Target, a DUF551 domain-containing protein from Enterobacteriaceae: MSTITREWLQQTIAEYEANRDELPFGLDTNSAIELQAFKLALASLEAEPIYQWRPIYEGEDSWNDCTKAQYGEFAQAPDCELRILYTATPAPVSVPDYPETLPCPVMLEPVLRFGKGVPTKTMLGALQRRSEYYAELEAMTPEQRAEHDAGMKEFAAMLQGADGNSPVIPDGWVLVPVEPTEHMIVEGFESWPDEFFSDTEVWEAFQEMSGCQQSAHLAKLCWAAMIAAAPQQEA

Starting minibinder: RSLNMIYFPLEEYLGSQAELIEMFIDERLEEYGEEADDEDLEEILINVLEELVEQLKEEGKNSPAAKVAKAARALKAFLKKR

Structure prediction before any mutation:
């Protein structure tokens, strides 16, 4: 053999299930999802004929499934067994019950994360879309692949705002002129506590600060006032 | 062809919001039944992004909302060029 086989999947599933059964709380979430994916793959393979051979010599058979070749040896006991083992449709495999919502976070590399409580079928749908994407890439000619890669690069650049997109200001940020306007400067200056023009409580609180605290306070007030006076908020 | 070819850049850009996008897509596909062509899927994706913007704004998460809104505009511009 040389491809992923029914036997490999069967052995892998049995190993996951044995580990599940030995653990007090079963498999972790990622391993449980992997187990379900392997079971789906096995069901898909079971719809295919498994390398069934006829011996050159009519006495040869293959068994069960073999790995292939040996199936032909059926011929020795021949009768119905030969038509056998090939199924035209998948064996009926009951998909094991799985939780309807994720019991804990699941991450699909590289960056897709699903939190606890998300419907499990949503994660399975995302996995299916990834499978379709990779199959589509494999089916492309070199020319189609070049066009696809160029389109992906163009879209990624548009997402980063290289150009052609409206500007986006991150949360917690504002745009201000590189140089403060005169209005910004004046409003910054006028933001400071003043013995005669500020409320007594404000002035007294300022007086009680240490010199370092006073300087930091003045800087904060100036900053806030300059931002509030900046021109973009008049547009 | 398949909108799946834009999903990786979109998921990479949106990071933690990609989970919600997948949930909203799943809901919309159920409403569509068995047949959504590529243009239907494109429209669904745009609508999902716009709905996520509104949900994030309602939760007070304005920076994530702005990021998703930019993604929606970029997607519309990209699809218009195709």

All structures and effects on binding described here are computed predictions, and none has been tested by experiment.

## Design 1

Problem: Is the S2Q, L10Y, Y13M, I25Y variant predicted to out-bind the reference (the best design so far, at present the starting sequence)?

Solution: No, it falls short, and cannot be placed reliably on the target. In the reference, the binder's Leu10 and Tyr13, both in helix 1, lie against the target's Phe155 and Leu159/Gln160 respectively, while Ser2 and Ile25 only graze the target. Adding bulk at 10 and removing the ring at 13 may spoil a largely hydrophobic fit.

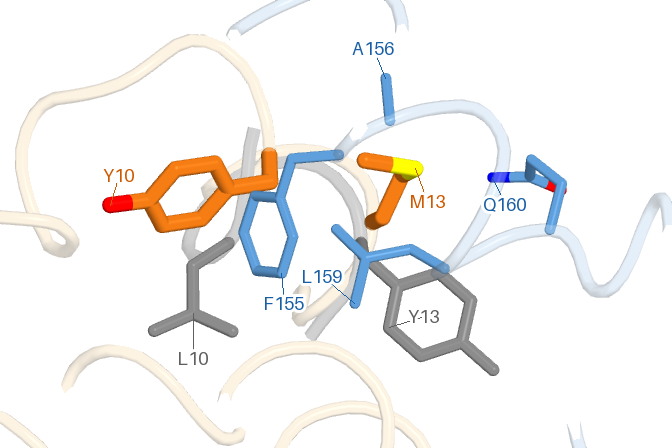
Y13M and L10Y laid onto the reference pose near target Phe155, Leu159 and Gln160, with old side chains gray, new ones orange and target residues blue. Throughout, dashed lines are the polar contacts of just the one model drawn; the text goes by what most predictions agree on, which may be fewer bonds.

## Design 2

Problem: Are E11K, Y13F and M23I together predicted to harm or help the complex?

Solution: They harm it. The binder's Glu11 forms a salt bridge with target Arg130 and rests against Leu112. Lysine loses the bridge and brings a like charge toward the arginine, a plausible cause. Phe13 keeps target Leu159 but gives up Gln160, and Ile23 in helix 2 keeps Val118 while trading Thr122 for Pro119. New polar contacts with target Arg129 and Glu154 do not make up the difference.

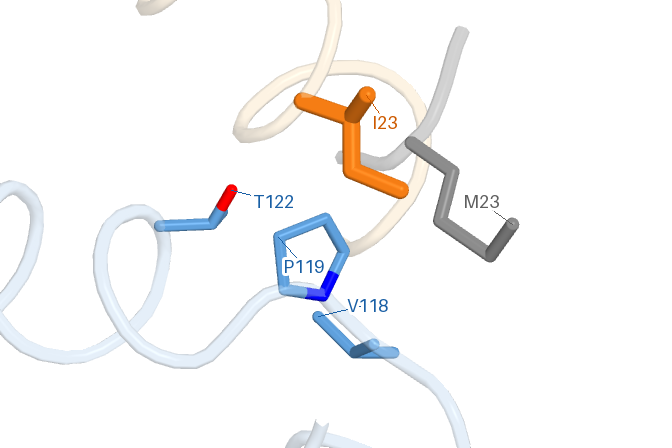
M23I beside target Val118, Pro119 and Thr122.

## Design 3

Problem: Should we expect the E19H, E22R, L75F, F78Q variant to keep, gain or lose binding?

Solution: It is likely to lose a great deal, and its position on the target is uncertain. In the reference's helix 2, Glu19 hydrogen-bonds to the backbone of target Gly115, and Glu22 pairs with target Arg129, which an arginine would repel. In helix 4, Leu75 and Phe78 both meet target Phe155, and Phe78 also covers Gly151, Glu154 and Met158, a surface that polar glutamine probably suits poorly. Any of these changes could contribute.

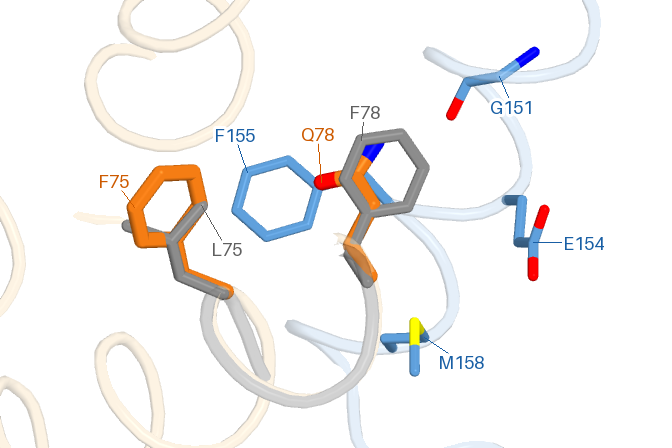
F78Q and L75F laid onto the reference pose near target Gly151, Glu154, Phe155 and Met158.

## Design 4

Problem: Can the E11D, E12R, S63A variant beat the reference in predicted binding?

Solution: No, it falls far short, with no dependable model of the complex. Aspartate keeps the charge of binder Glu11 but is one carbon shorter, so it may fail to reach target Arg130. Binder Glu12 only brushes target Val111 and Ser63 has no consistent contact, which makes position 11 the leading suspect, although it is not tested alone.

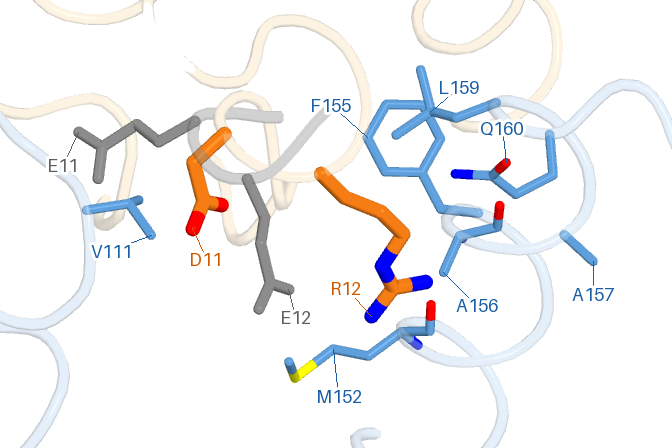
E11D and E12R laid onto the reference pose, with target residues including Val111, Phe155 and Leu159.

## Design 5

Problem: Is the combination E19Y, S63V, L75Y, F78L harmful or helpful to the modelled complex?

Solution: Harmful, and the binder settles in a different orientation. Its residue 19 leaves target Phe114, Gly115 and Val118; as tyrosine, it hydrogen-bonds to Glu109 and lies against Arg129, Arg130 and Tyr133. Binder Val63 reaches target Leu159 and Tyr75 adds Met152, but Leu78 loses Glu154, Phe155 and Met158. The original residues may help hold the more favorable orientation.

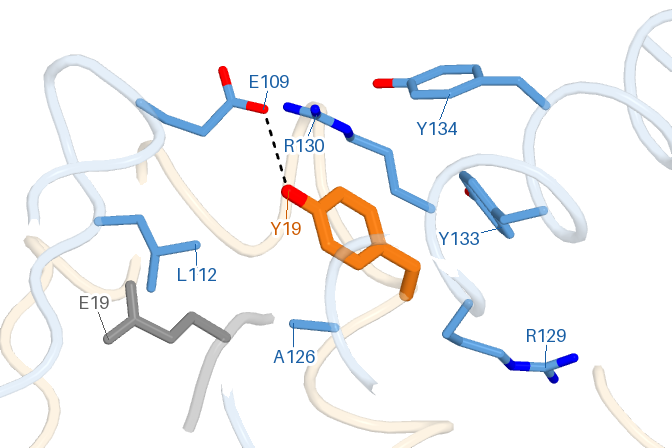
E19Y near target Glu109, Arg129, Arg130 and Tyr133, with the old binder laid onto the new pose.

## Design 6

Problem: With P9Q, L10M, E12S and E19D, is binding expected to hold, rise or fall?

Solution: It is likely to fall, and no trustworthy binding arrangement emerges. The reference's Pro9 sits against target Met152, Phe155 and Ala156, with Leu10 also on Phe155. Glutamine puts a polar group on this greasy patch, and the shorter Asp19 may miss the backbone of target Gly115. Both explanations remain inferences.

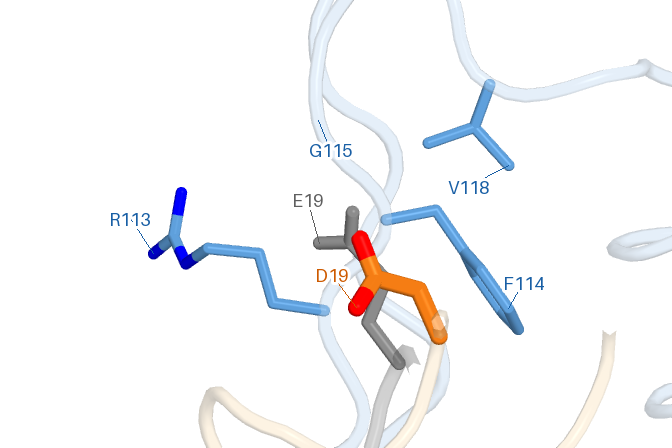
E19D beside target Arg113, Phe114, Gly115 and Val118.

## Design 7

Problem: Can the P9L, E12Q, M23I, N62I variant out-bind the reference in the model?

Solution: Yes, it can, and it becomes the reference with all four mutations. Binder Leu9 keeps target Met152 and Phe155, though not Ala156, and leucine generally suits a helix better than proline. Ile62 in helix 4 finds target Pro170 and Trp173, where asparagine had no regular partner, and binder Lys81 gains target Met158. Gln12 stays peripheral, while Ile23 keeps target Val118 and loses Thr122. M23I also appears in the weaker Design 2, so its own worth is unclear.

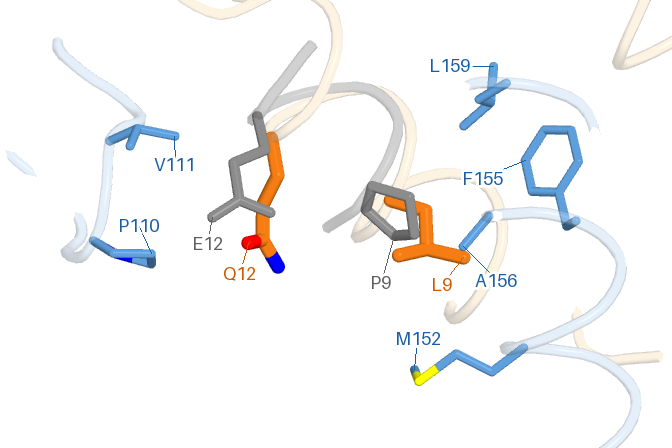
P9L and E12Q near target Pro110, Val111, Met152 and Phe155.

## Design 8

Problem: Do the predictions find M5I, E19D, I23V and F78R harmful or helpful?

Solution: Very harmful, leaving the binder's placement unresolved. The reference's Met5 in helix 1 reaches target Tyr133, His148, Gly151 and Met152, a span that shorter, branched isoleucine may not cover. Val23 shrinks the side chain facing target Val118, Asp19 again shortens a hydrogen-bonding residue, and Arg78 puts a charge where an aromatic ring met target Phe155 and Met158.

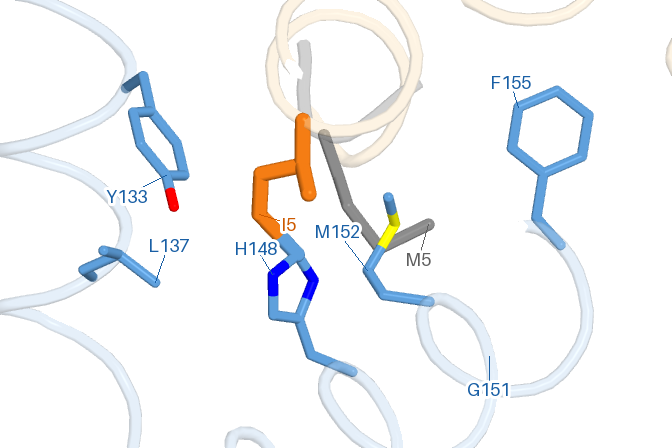
M5I among target Tyr133, His148, Gly151 and Met152.

## Design 9

Problem: Would we expect the Y13L, I62L, A71K variant to keep, gain or lose binding?

Solution: It is likely to lose heavily, and no convincing complex results. Leu13 removes the binder's ring from target Leu159, and Leu62 reshapes the side chain beside target Pro170 and Trp173. Binder Ala71 in helix 4 lies just within reach of Leu159, so a long, charged lysine there may crowd the hydrophobic interface.

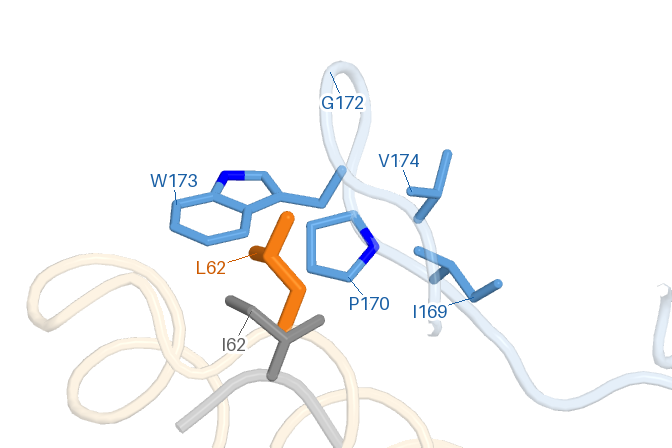
I62L laid onto the reference pose near target Pro170 and Trp173.

## Design 10

Problem: Is the R1S, A36P, K70Q variant predicted to out-bind the reference?

Solution: Yes, and all three mutations pass into the new reference. Binder Ser1 hydrogen-bonds through its backbone to target Glu136, where Arg1 had no lasting contact. Residue 70 in helix 4 exchanges contact with target Val168 for a hydrogen bond to the backbone of Met158. These bonds may secure the edges of the interface, outweighing binder Met5's loss of target Gly151. Pro36 lies in a binder loop with no regular target contact, so any effect is probably indirect.

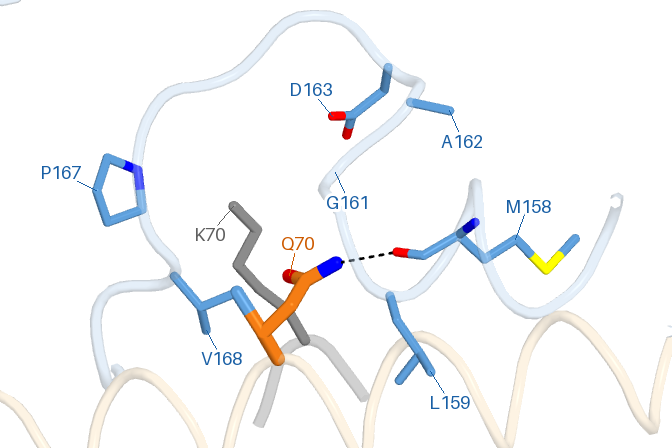
K70Q near target Met158, Leu159 and Val168.

## Design 11

Problem: In the model, are A18N, D26Y, A65R and A74Q harmful or helpful to the complex?

Solution: Neither; they are roughly neutral, and the reference stands. In helix 2, binder Asn18 sits more fully against target Leu112, while Tyr26 trades a hydrogen bond to Thr122 for contact across Pro119, Lys121 and Thr122. Gln74 keeps alanine's partners, target Met158 and Leu159, and Arg65 stays out of the interface. Binder Leu10 and Gln70 gain target Leu159, but Glu30 loses its salt bridge to target Lys121. Gains and losses may cancel.

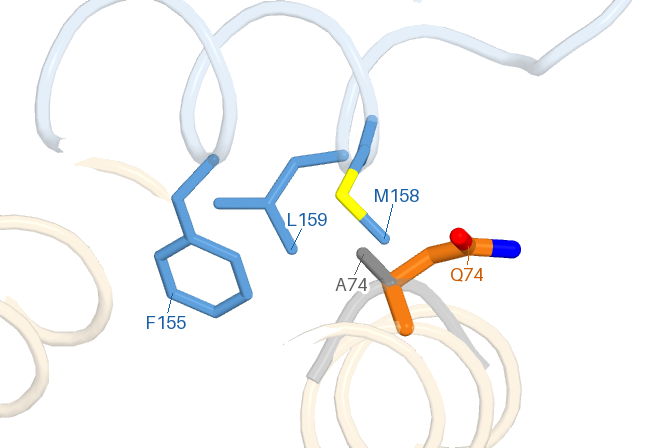
A74Q beside target Phe155, Met158 and Leu159.

## Design 12

Problem: Is the L9F, A18Q, I62A variant expected to keep, gain or lose binding?

Solution: It is likely to lose substantially. Binder Phe9 adds target Ala156 and Leu159 to leucine's contacts, and Gln18 gains a hydrogen bond to the backbone of target Arg113. Yet binder Glu11 loses target Leu112, and Leu75 loses target Phe155, so the larger side chains may displace their neighbors. Position 62 has no persistent target contact in either this variant or the current reference.

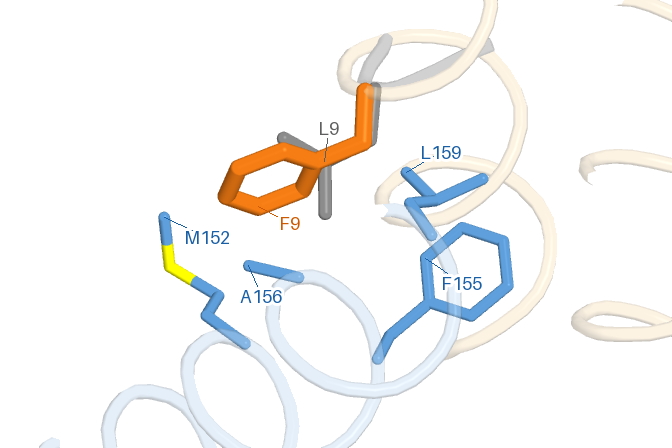
L9F against target Met152, Phe155, Ala156 and Leu159.

## Design 13

Problem: Can the L10Y, I62Y, A71H variant surpass the reference in computed binding?

Solution: No, it falls well short. Binder Tyr10 loses leucine's contact with target Phe155, and Tyr62 finds no stable partner. His71 presses more closely on target Leu159, while binder Tyr13 loses its hydrogen bond to that residue's backbone. Binder Asn4's bond to target Glu136 and Glu11's contact with Leu112 also go. As in Designs 1 and 9, extra bulk at 10 or 71 may unseat helix 1.

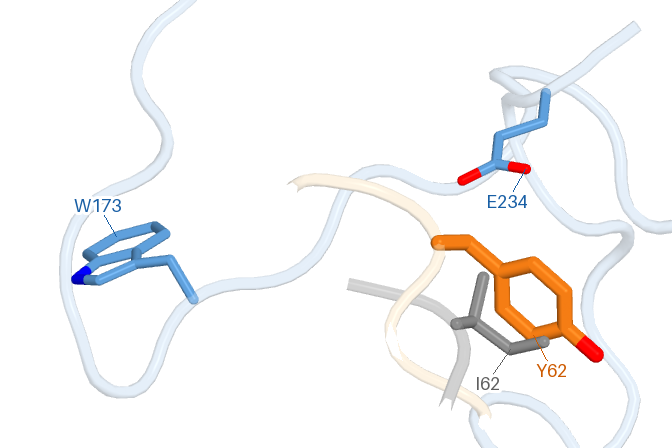
I62Y shown with target Trp173 and Glu234.

## Design 14

Problem: Are L9I, Y13D, E30Q and A77L predicted to be harmful or helpful?

Solution: Harmful. Binder Ile9 keeps leucine's partners, and Asp13 still touches target Leu159, but its hydrogen bond moves from that backbone to Gln160. Neutral Gln30 in helix 2 loses the salt bridge to target Lys121, and Leu77 in helix 4 only skims Met158, which alanine sat against. Design 11 also loses that bridge without a net cost, so the change at 13 or 77 may matter more.

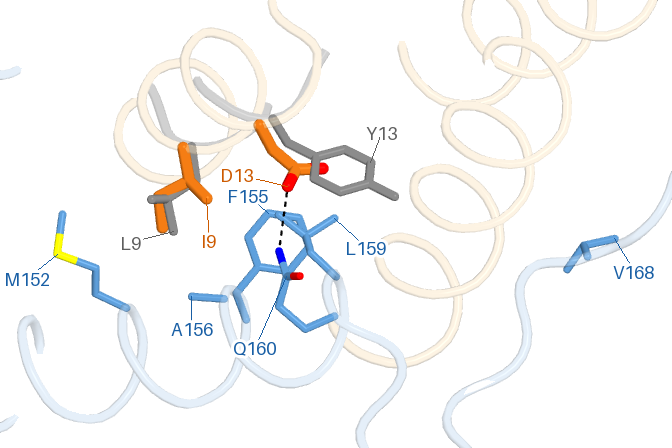
L9I and Y13D near target Met152, Phe155, Leu159 and Gln160.

## Design 15

Problem: With N4S, E11R and A69I, should we expect binding to be kept, gained or lost?

Solution: Some is likely to be lost. Binder Ser4 keeps target Tyr133 but drops asparagine's hydrogen bond to Glu136. Arg11 forfeits the salt bridge to target Arg130, and binder Phe8 loses Arg130 too. Helix 4 gains contacts, including Ile69 against target Val168 and Pro170, but these apparently cannot repay the losses along helix 1.

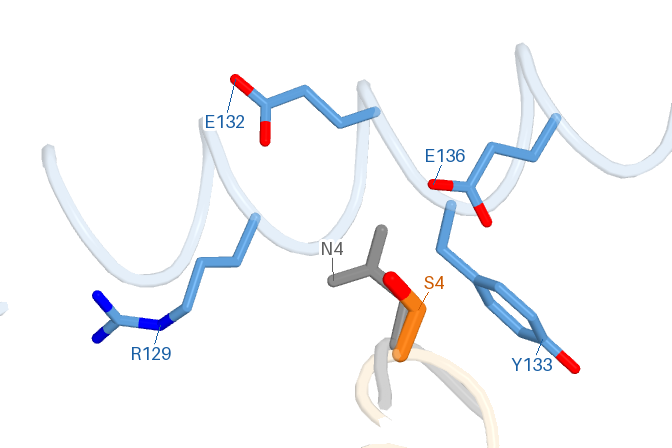
N4S beside target Tyr133 and Glu136.

## Design 16

Problem: Can the I25V, L41I, A77E variant out-bind the reference, according to the model?

Solution: Yes, it can, and its three mutations are kept. Binder Glu77 rests against target Met158 as alanine did, Val25 and Ile41 (helices 2 and 3) have no sustained target contact, and Glu22 loses target Ala126. The contacts do not explain this gain.

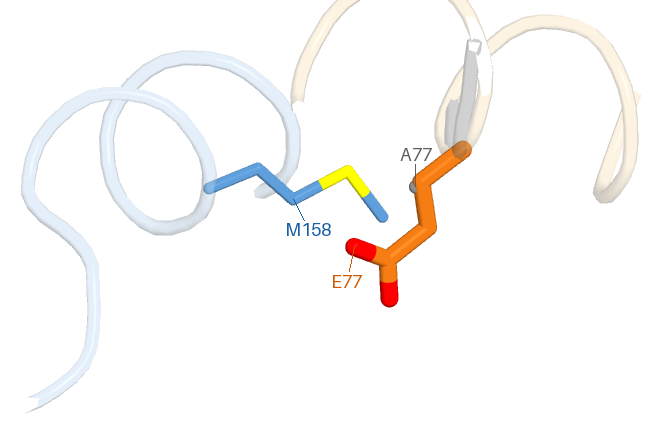
A77E beside target Met158, with the old binder laid onto the new pose.

## What the predictions favor

Design 16 is the best overall. It combines the mutations of Designs 7, 10 and 16, and is predicted to bind far better than the start, with a confidently modelled interface.

Final sequence: SSLNMIYFLLEQYLGSQAELIEIFVDERLEEYGEEPDDEDIEEILINVLEELVEQLKEEGKISPAAKVAQAARALKEFLKKR

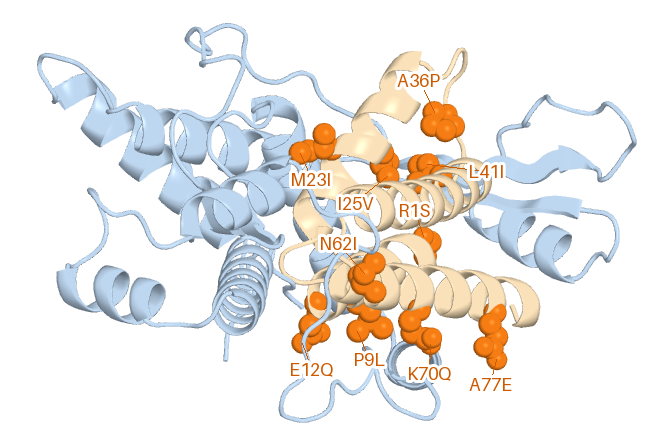
The whole final complex, with the target pale blue, the binder pale orange and side chains that differ from the start as orange spheres.

Because mutations always come in groups, preferences at single positions are inferences. The predictions favor hydrophobic cover of the target's Met152, Phe155, Met158 and Leu159 from binder helices 1 and 4: methionine at 5, isoleucine at 6, leucine at 9, 10 and 75, and aromatic rings at 8, 13 and 78. Binder Ile23 covers target Val118, and isoleucine is also favored at 62, though its contacts are inconsistent.

Around this core, the models favor binder glutamates at 11 and 22 for target Arg130 and Arg129, and at 19 for the backbone of Gly115. Binder Ser1 and Asn4 hydrogen-bond to target Glu136, Tyr13 and Gln70 engage the target backbone at Leu159 and Met158, and Lys81 pairs with target Glu154. Binder positions 26, 30 and 74 appear more forgiving.

The predictions argue against reversing the charge at binder 11 or 22, shortening the glutamates at 11 or 19, replacing Tyr13 or Phe78, and putting bulkier side chains at 9, 10 or 71. Added contacts are no guarantee of better predicted binding, especially when established ones are lost.